The starting design is an 84-residue helical minibinder that lays its second helix against a GyrI-like domain-containing protein from unclassified Bacillota.

Target sequence: MPKLVNLQVKELPRMYVVGRAIRVKMDMEENPIPALWDRCFAEGTFETLEALEDYHLDKDYVGWLGDWSEDSFVYICGMLMKPEVPVPEGFDWRELAPAKAAVGWIKGRVPEVLFHAHDLTLEALLEAGYEPDHGAGWSMELYNCPRYTNPDENGELILDYYIAVK

Starting design: SSDIFEVYKEDLKEWKKELEEAKNDPSKSFENKFQLFVIFKSAYDYIKRFYDANGDDSDDESMKEALDEFEEALYVYRDSVLER

Predicted complex (target, then binder):
């Protein structure tokens, strides 16, 4: 059973999330996000983003959720970049205003950490006296090396989960 | 021993309860309710594919029942959130 093992609040600068986007509709027959990650790896998306070394704000891969509408949101499989980043042709991006974010460390096994990350982080930030910032309206999975990439002897790892807060 | 399918059956039952509680919870925003649907739809799709690929005869009926009940709860929840 996944558990939250740490909560912190970070001040984040203006930044871009750059990668490959898909709009996830609530009435879709199948969740398109796993296929998007597969396409990103198969097409060399991260090799291209990693090559932009001077523009990284974080070295880790992210899954960003935002740009909400009545029946959909945008998911971006990508990396966090400085605003001056030269976005590669055909790549998708969103500009993120400076924001405060609650960051939950969700310990467990794959895929269960992904299933529980949002609710565990939300519960913790509410308990700590914060409130989600619906004006910013985003959350984010961050796949840290080594927290996510190096499981312990029990096969457990840590997913970093961000929720924009007021 | 703890079987992964026993873990998934318990998860599906617990998540069904979470969906039933969340759909009318005034403390959850539309965005939170929508994201809960996407998370649990993703979990359902993963567990369904894992079961289809790896399940054996001893798991068939109870696992199929848990999956079917959860799938129904997902779409009742979706329709409620979308006010349909």
């Amino acid at each position: 059973m996944p558990k939250l093992v740490n909560l912190q609040v970070k001040e984040l600068p203006r930044m871009y999330v750059v990668g490959r986007a898909i709009r996830v509709k609530m009435d879709m027959e199948e969740n398109p996000i796993p296929a998007l990650w597969d396409r990103c790896f198969a097409e060399g998306t991260f090799e291209t983003l990693e090559a932009l070394e001077d523009y990284h704000l974080d070295k880790d891969y992210v899954g960003w959720l935002g740009d909400w509408s009545e029946d959909s949101f945008v998911y971006i499989c990508g990396m966090l970049m400085k605003p001056e980043v030269p976005v590669p042709e055909g790549f998708d991006w969103r500009e993120l205003a400076p924001a405060k974010a609650a960051v939950g460390w969700i310990k467990g096994r794959v895929p269960e950490v992904l299933f529980h990350a949002h609710d565990l982080t939300l519960e913790a930030l509410l308990e700590a006296g914060y409130e989600p910032d619906h004006g910013a309206g985003w959350s984010m999975e961050l796949y840290n090396c080594p927290r996510y990439t190096n499981p312990d002897e029990n096969g457990e790892l840590i997913l970093d989960y961000y929720i924009a807060v007021k | 021993s703890s079987d992964i399918f026993e873990v998934y059956k318990e998860d599906l039952k617990e998540w069904k309860k979470e969906l039933e509680e969340a759909k009318n919870d005034p403390s959850k925003s539309f965005e939170n309710k929508f994201q809960l649907f996407v998370i649990f739809k993703s979990a359902y799709d993963y567990i369904k594919r894992f079961y289809d690929a790896n399940g054996d005869d001893s798991d068939d009926e109870s696992m199929k029942e848990a999956l079917d009940e959860f799938e129904e709860a997902l779409y009742v929840y979706r329709d409620s959130v979308l006010e349909r």

On binder helix 2, F34 sits among target M26, W68, D71, S72 and F73, while V38 rests against target V24 and F73. Binder F37, R78, V81 and L82 gather around target M26, and binder W15, I39 and A43 cover target F115. Hydrogen bonds run from binder Q35, K41 and S42 to target Y161, the E29 backbone and N31, respectively.

Each new design adds substitutions to the incumbent, the best design so far, and is compared with it. All structures and binding effects described here are computed estimates that await experimental testing.

With D45N, in binder helix 2, computed binding goes down. The original aspartate only grazes target E30 and N31, and asparagine keeps its size while removing its charge. The new design cannot be placed reliably on the target, so contacts do not explain the loss. The starting design remains the incumbent.

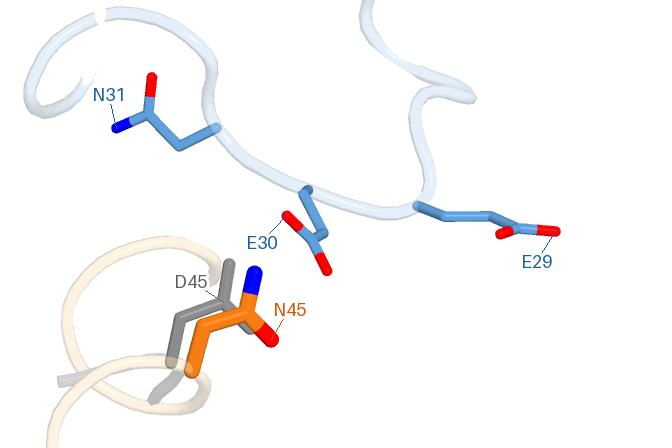
Binder substitution D45N, with the old side chain in gray, the new one in orange, and target E29, E30 and N31 in blue. These views use one predicted model apiece and draw its polar contacts as dashes; only those that persist from model to model count as bonds in the text.

S42G, one turn earlier in that helix, outperforms the incumbent in silico by a wide margin. Serine hydrogen bonds to target N31, whereas glycine hardly reaches it. Elsewhere, binder N32 gains a hydrogen bond to target D119, and binder A43 leaves target F115. Removing the side chain may let the helix settle in a way that is worth more than the lost bond. G42 is carried forward.

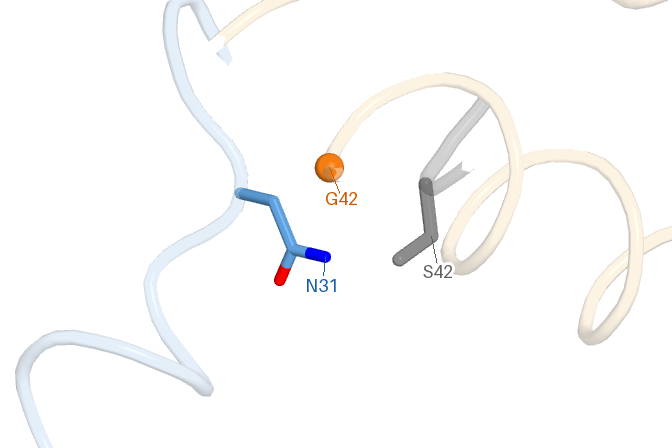
Binder substitution S42G beside target N31.

Combining E31R, V38A and F40V in helix 2 makes the modelled interaction much weaker. Binder positions 31 and 40 still touch target W68 and F115, respectively. Alanine at 38 keeps the backbone hydrogen bond to target N31 but loses valine's packing against target V24, M28 and F73. An underfilled hydrophobic patch is a plausible cause, although the substitutions are not tested separately. None is kept.

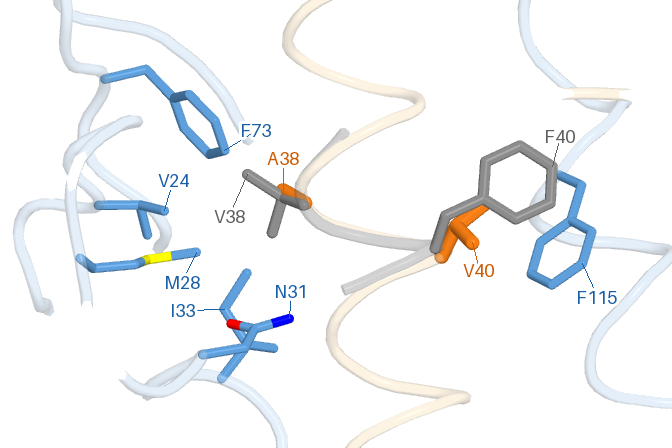
Binder substitutions V38A and F40V with target V24, M28, N31, I33, F73 and F115.

For I39N, F40Y and L82K together, the predicted effect is strongly positive. Asparagine preserves isoleucine's contacts with target L114 and F115 and adds a hydrogen bond to the L114 backbone, which may be why a polar group suits this nonpolar spot. Tyrosine keeps an aromatic ring on target F115. In helix 3, lysine retains leucine's contact with target M26 but not with D71. Binder A43 returns to target F115, while binder F30 gains contact with target M26 as binder F37 and V81 lose it. The credit belongs to the set, which enters the incumbent.

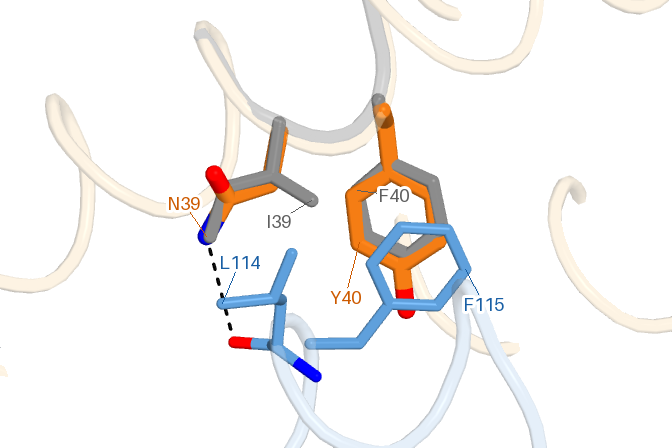
Binder substitutions I39N and F40Y beside target L114 and F115.

The pair E18D and K82Q is computed to be unfavorable. In helix 1, aspartate turns a glancing contact with target H116 into packing and a hydrogen bond, and glutamine at 82 stays on target M26. Binder W15, however, loses its hydrogen bond to target E112. That loss, or the removal of the lysine's charge, may outweigh the new bond. The incumbent stands.

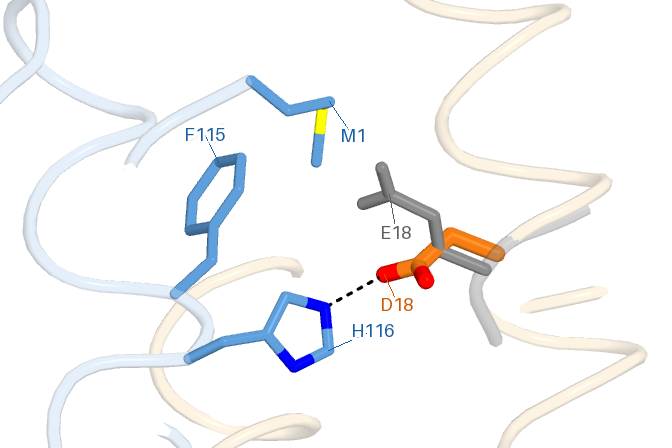
Binder substitution E18D with target M1, F115 and H116.

E14R leaves computed binding about level. The glutamate in helix 1 has no lasting partner, while arginine forms a salt bridge with target E112. Surface ion pairs often gain little over the same charges surrounded by water, which could account for the result. The substitution is not adopted.

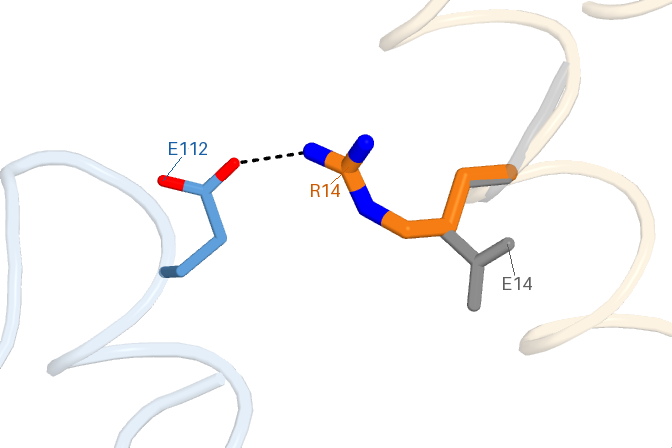
Binder substitution E14R beside target E112.

A design carrying W15K and E31F underperforms badly in silico. In the incumbent, W15 lies across target P111, E112 and F115 and hydrogen bonds to E112, while binder E31 leans on target W68. Lysine probably cannot replace the broad face of the indole ring, but the new binding geometry is uncertain and the phenylalanine may also contribute. Both are discarded.

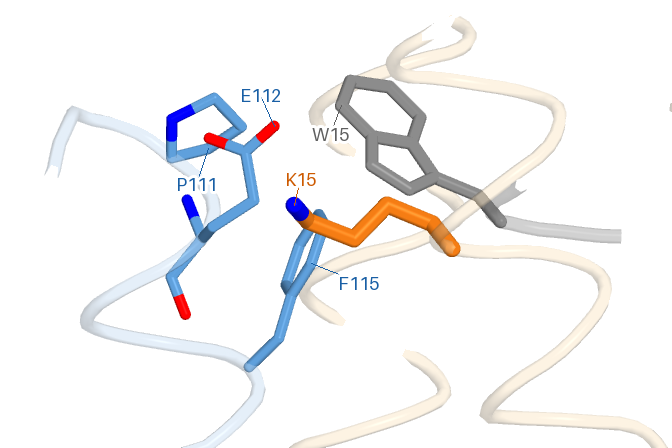
Binder substitution W15K, laid onto the earlier design's pose, with target P111, E112 and F115.

When F37L, N39K and K82L are made together, computed binding goes down sharply. Beforehand, binder F37 touches target M28, binder N39 bonds to the target L114 backbone, and binder K82 lies on target M26. No dependable arrangement emerges afterward. A long, charged lysine may fit poorly where the short amide meets the backbone, though its effect is not isolated. The incumbent is unchanged.

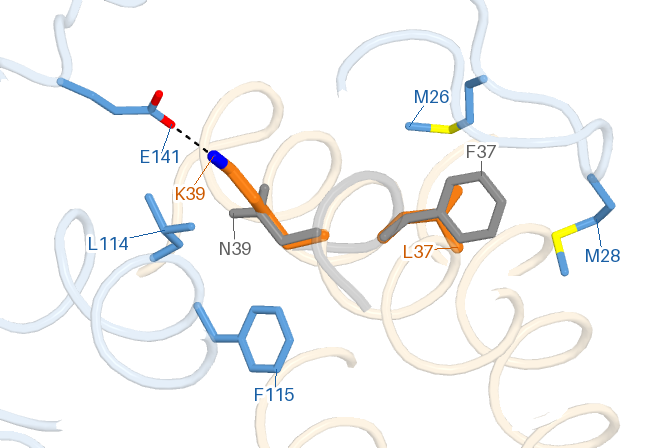
Binder substitutions N39K and F37L with target M26, M28, L114, F115 and E141.

E31W with R78W has a strongly negative predicted effect. The original glutamate and arginine rest on target W68 and M26, respectively. Both are flexible, and rigid, bulky tryptophans may be hard to accommodate in their place. This remains conjecture because the new complex is not modelled with confidence, and neither substitution is retained.

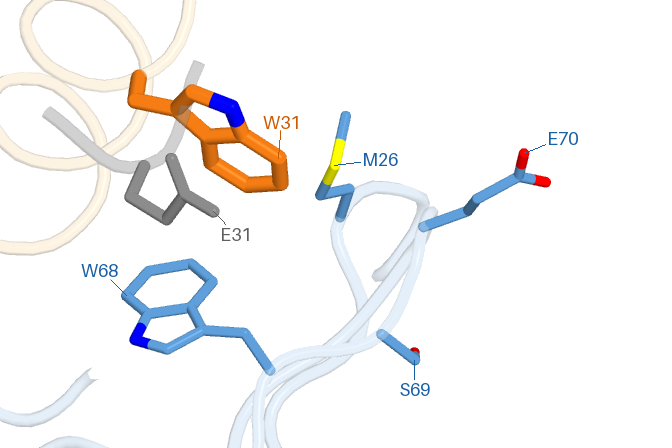
Binder substitution E31W with target M26, W68, S69 and E70.

With Q35E and F37L, both in helix 2, the modelled interaction gets stronger. Glutamate keeps glutamine's contact with target L65 and its hydrogen bond to target Y161, and now packs against that tyrosine too, despite the nearby negative charge of target E141. Leucine only brushes target M26 and M28, giving up phenylalanine's packing on the latter. Meanwhile binder R78 and K82 gain salt bridges to target D27, and binder V81 regains target M26, although binder W15 loses its hydrogen bond to target E112. The smaller residue at 37 may let helix 3 approach, but either substitution could be responsible. Both join the incumbent.

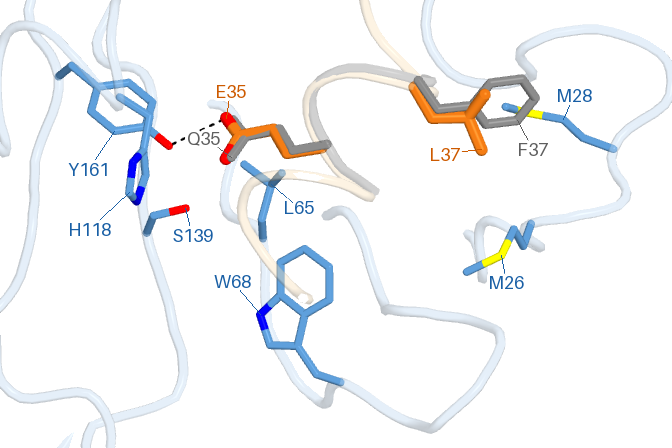
Binder substitutions Q35E and F37L with target residues including M26, M28, L65 and Y161.

The combination of E31P, E35Q and K82T is computed to be highly unfavorable. It alters the binder residues that meet target W68, Y161 and D27, respectively, and yields no trustworthy placement. Glutamine at 35 is compatible with earlier incumbents, so suspicion falls more on proline, which can disturb a helix, and on threonine, which cannot replace lysine's salt bridge. The design is set aside.

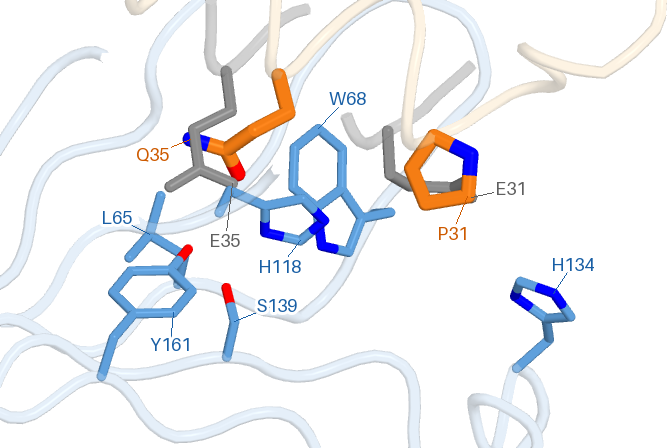
Binder substitutions E35Q and E31P with target residues including L65, W68, H118 and Y161.

N32H paired with V81L performs much like the incumbent in silico. In helix 2, asparagine touches target H118 and hydrogen bonds to target D119; histidine packs against both without that bond, while binder E35 gains one to target H118. Leucine at 81 meets target M26 as valine does. The exchanges appear to balance, and neither substitution is kept.

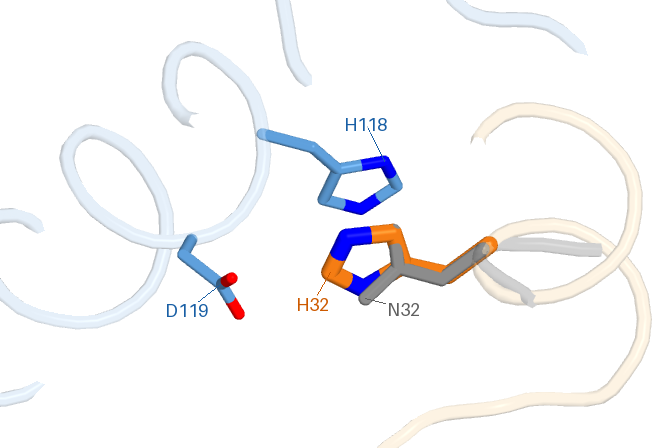
Binder substitution N32H beside target H118 and D119.

For N32H with D79E, the predicted effect is roughly neutral. Histidine again trades the bond to target D119 for packing, and binder E35 again bonds to target H118. In helix 3, D79 has no steady contact, whereas the longer glutamate comes near target D27. Any repulsion between these acids seems small or offset. The incumbent stays.

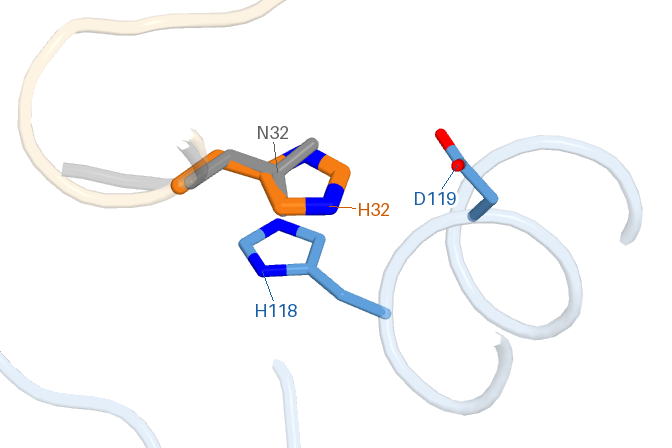
Target H118 and D119 around binder substitution N32H.

N32H alone leaves the modelled interaction essentially unchanged. The same trade occurs at target H118 and D119, while binder E18 gains a hydrogen bond to target H116 and binder W15 slips off target E112. The isolated result suggests that histidine is not masking a large effect of V81L or D79E. Asparagine is retained.

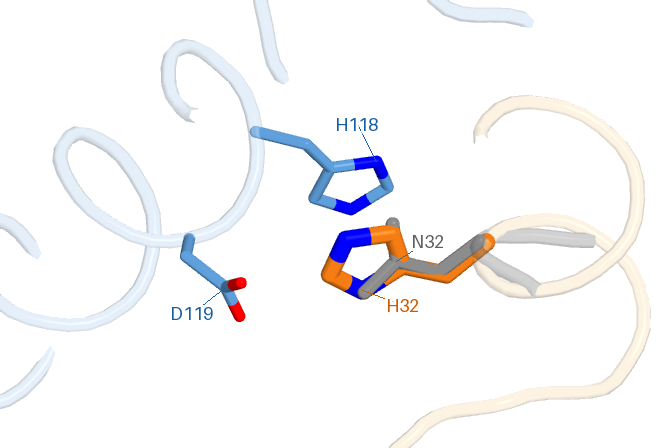
Close-up of binder substitution N32H with target H118 and D119.

Joining E14R to N32H makes no appreciable difference to computed binding. Arginine replaces a faint contact with target M1 by a salt bridge to target E112, and histidine lies against target H118 and D119 as before. Binder W15 and E35 gain hydrogen bonds to target E112 and H118, respectively. These extra polar contacts bring no net predicted benefit, and the pair is dropped.

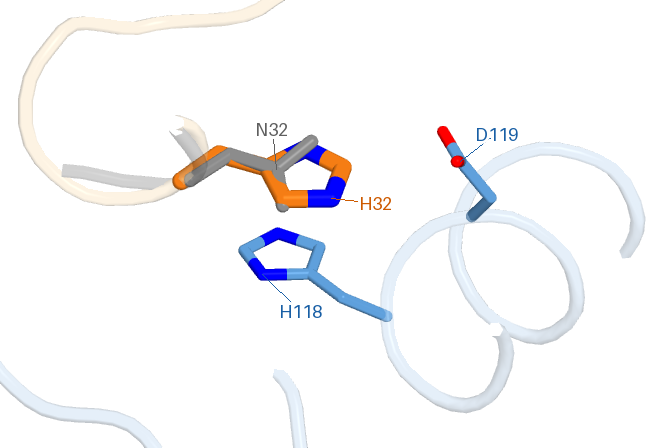
The binder's N32H site facing target H118 and D119.

N24E with N32H is computed to be about neutral. Position 24, in binder helix 1, makes no persistent target contact as either amide or acid, so its charge probably matters little. Histidine repeats its packing on target H118 and D119, with new hydrogen bonds from binder E18 and E35 to target H116 and H118. The incumbent is retained.

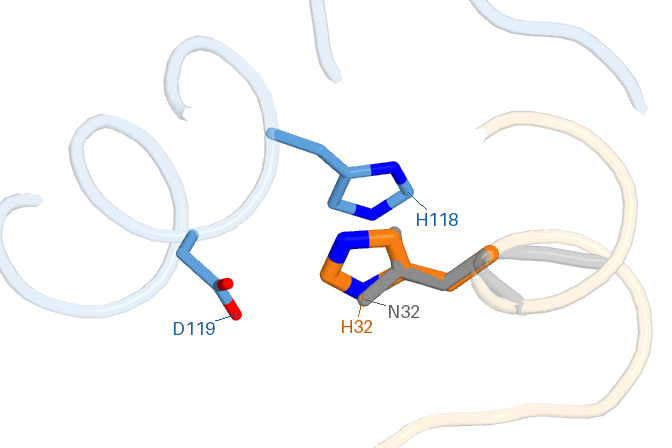
Binder substitution N32H shown against target H118 and D119.

On its own, V81L roughly matches the incumbent in silico. Valine and leucine both reach target M26 from helix 3, and the extra carbon finds no new partner. Either aliphatic side chain seems sufficient here, and valine stays.

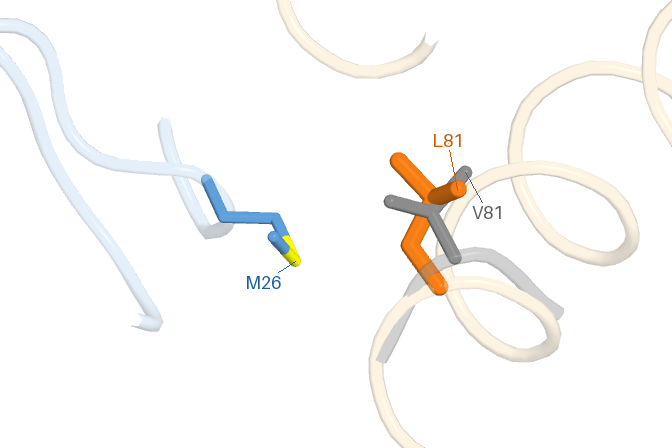
Binder substitution V81L beside target M26.

After F34M, in helix 2, computed binding holds about steady. Methionine keeps the ring's contacts with target K25, M26, W68 and F73 but not those with D71 and S72. Binder F30, E35 and L37 gain contacts with target W68, H118 and M26, respectively, while the salt bridges to target D27 disappear. A flexible hydrophobic side chain can apparently stand in for the ring as its neighbors adjust, but it is not adopted.

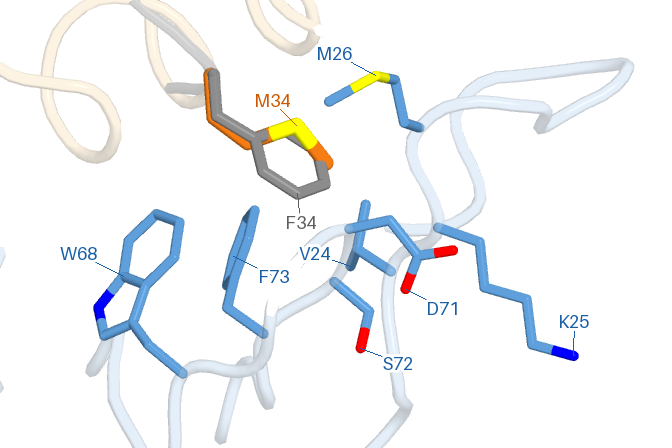
Binder substitution F34M among target V24, K25, M26, W68, D71, S72 and F73.

The best design overall carries Q35E, F37L, I39N, F40Y, S42G and L82K. It far outperforms the starting design in silico, and its interface is predicted with confidence.

Final design: SSDIFEVYKEDLKEWKKELEEAKNDPSKSFENKFELLVNYKGAYDYIKRFYDANGDDSDDESMKEALDEFEEALYVYRDSVKER

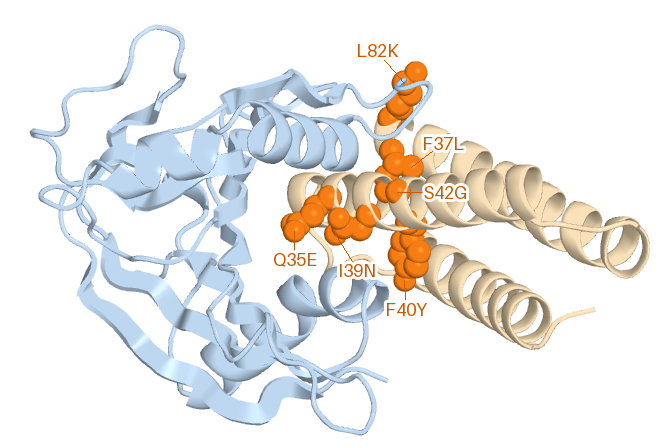
The whole final complex, with the target in pale blue, the binder in pale orange, and side chains that differ from the start as orange spheres.

Against this target, the predictions favor a binder that covers two largely hydrophobic patches. At the patch around target V24, M26, W68 and F73, they favor a large nonpolar residue at binder position 34, either phenylalanine or methionine, and valine at 38. Around target P111 and F115, the preferred design places W15, L36, A43 and an aromatic ring at 40. The clearest individual preference is for glycine over serine at binder position 42, opposite target N31.

The favored polar residues are supported mainly by combined substitutions: binder N39 bonding to the target L114 backbone, binder E35 bonding to target Y161, and long, basic side chains at binder positions 78 and 82 that lie on target M26 and reach D27. The predictions disfavor asparagine in place of binder D45. They also disfavor designs that shrink V38, put lysine at 15 or 39, or replace E31, R78 or K82, although these binder changes are seen only alongside others. The substitutions at binder positions 14, 24, 32, 79 and 81 leave predicted binding about where it is, even when they add a salt bridge.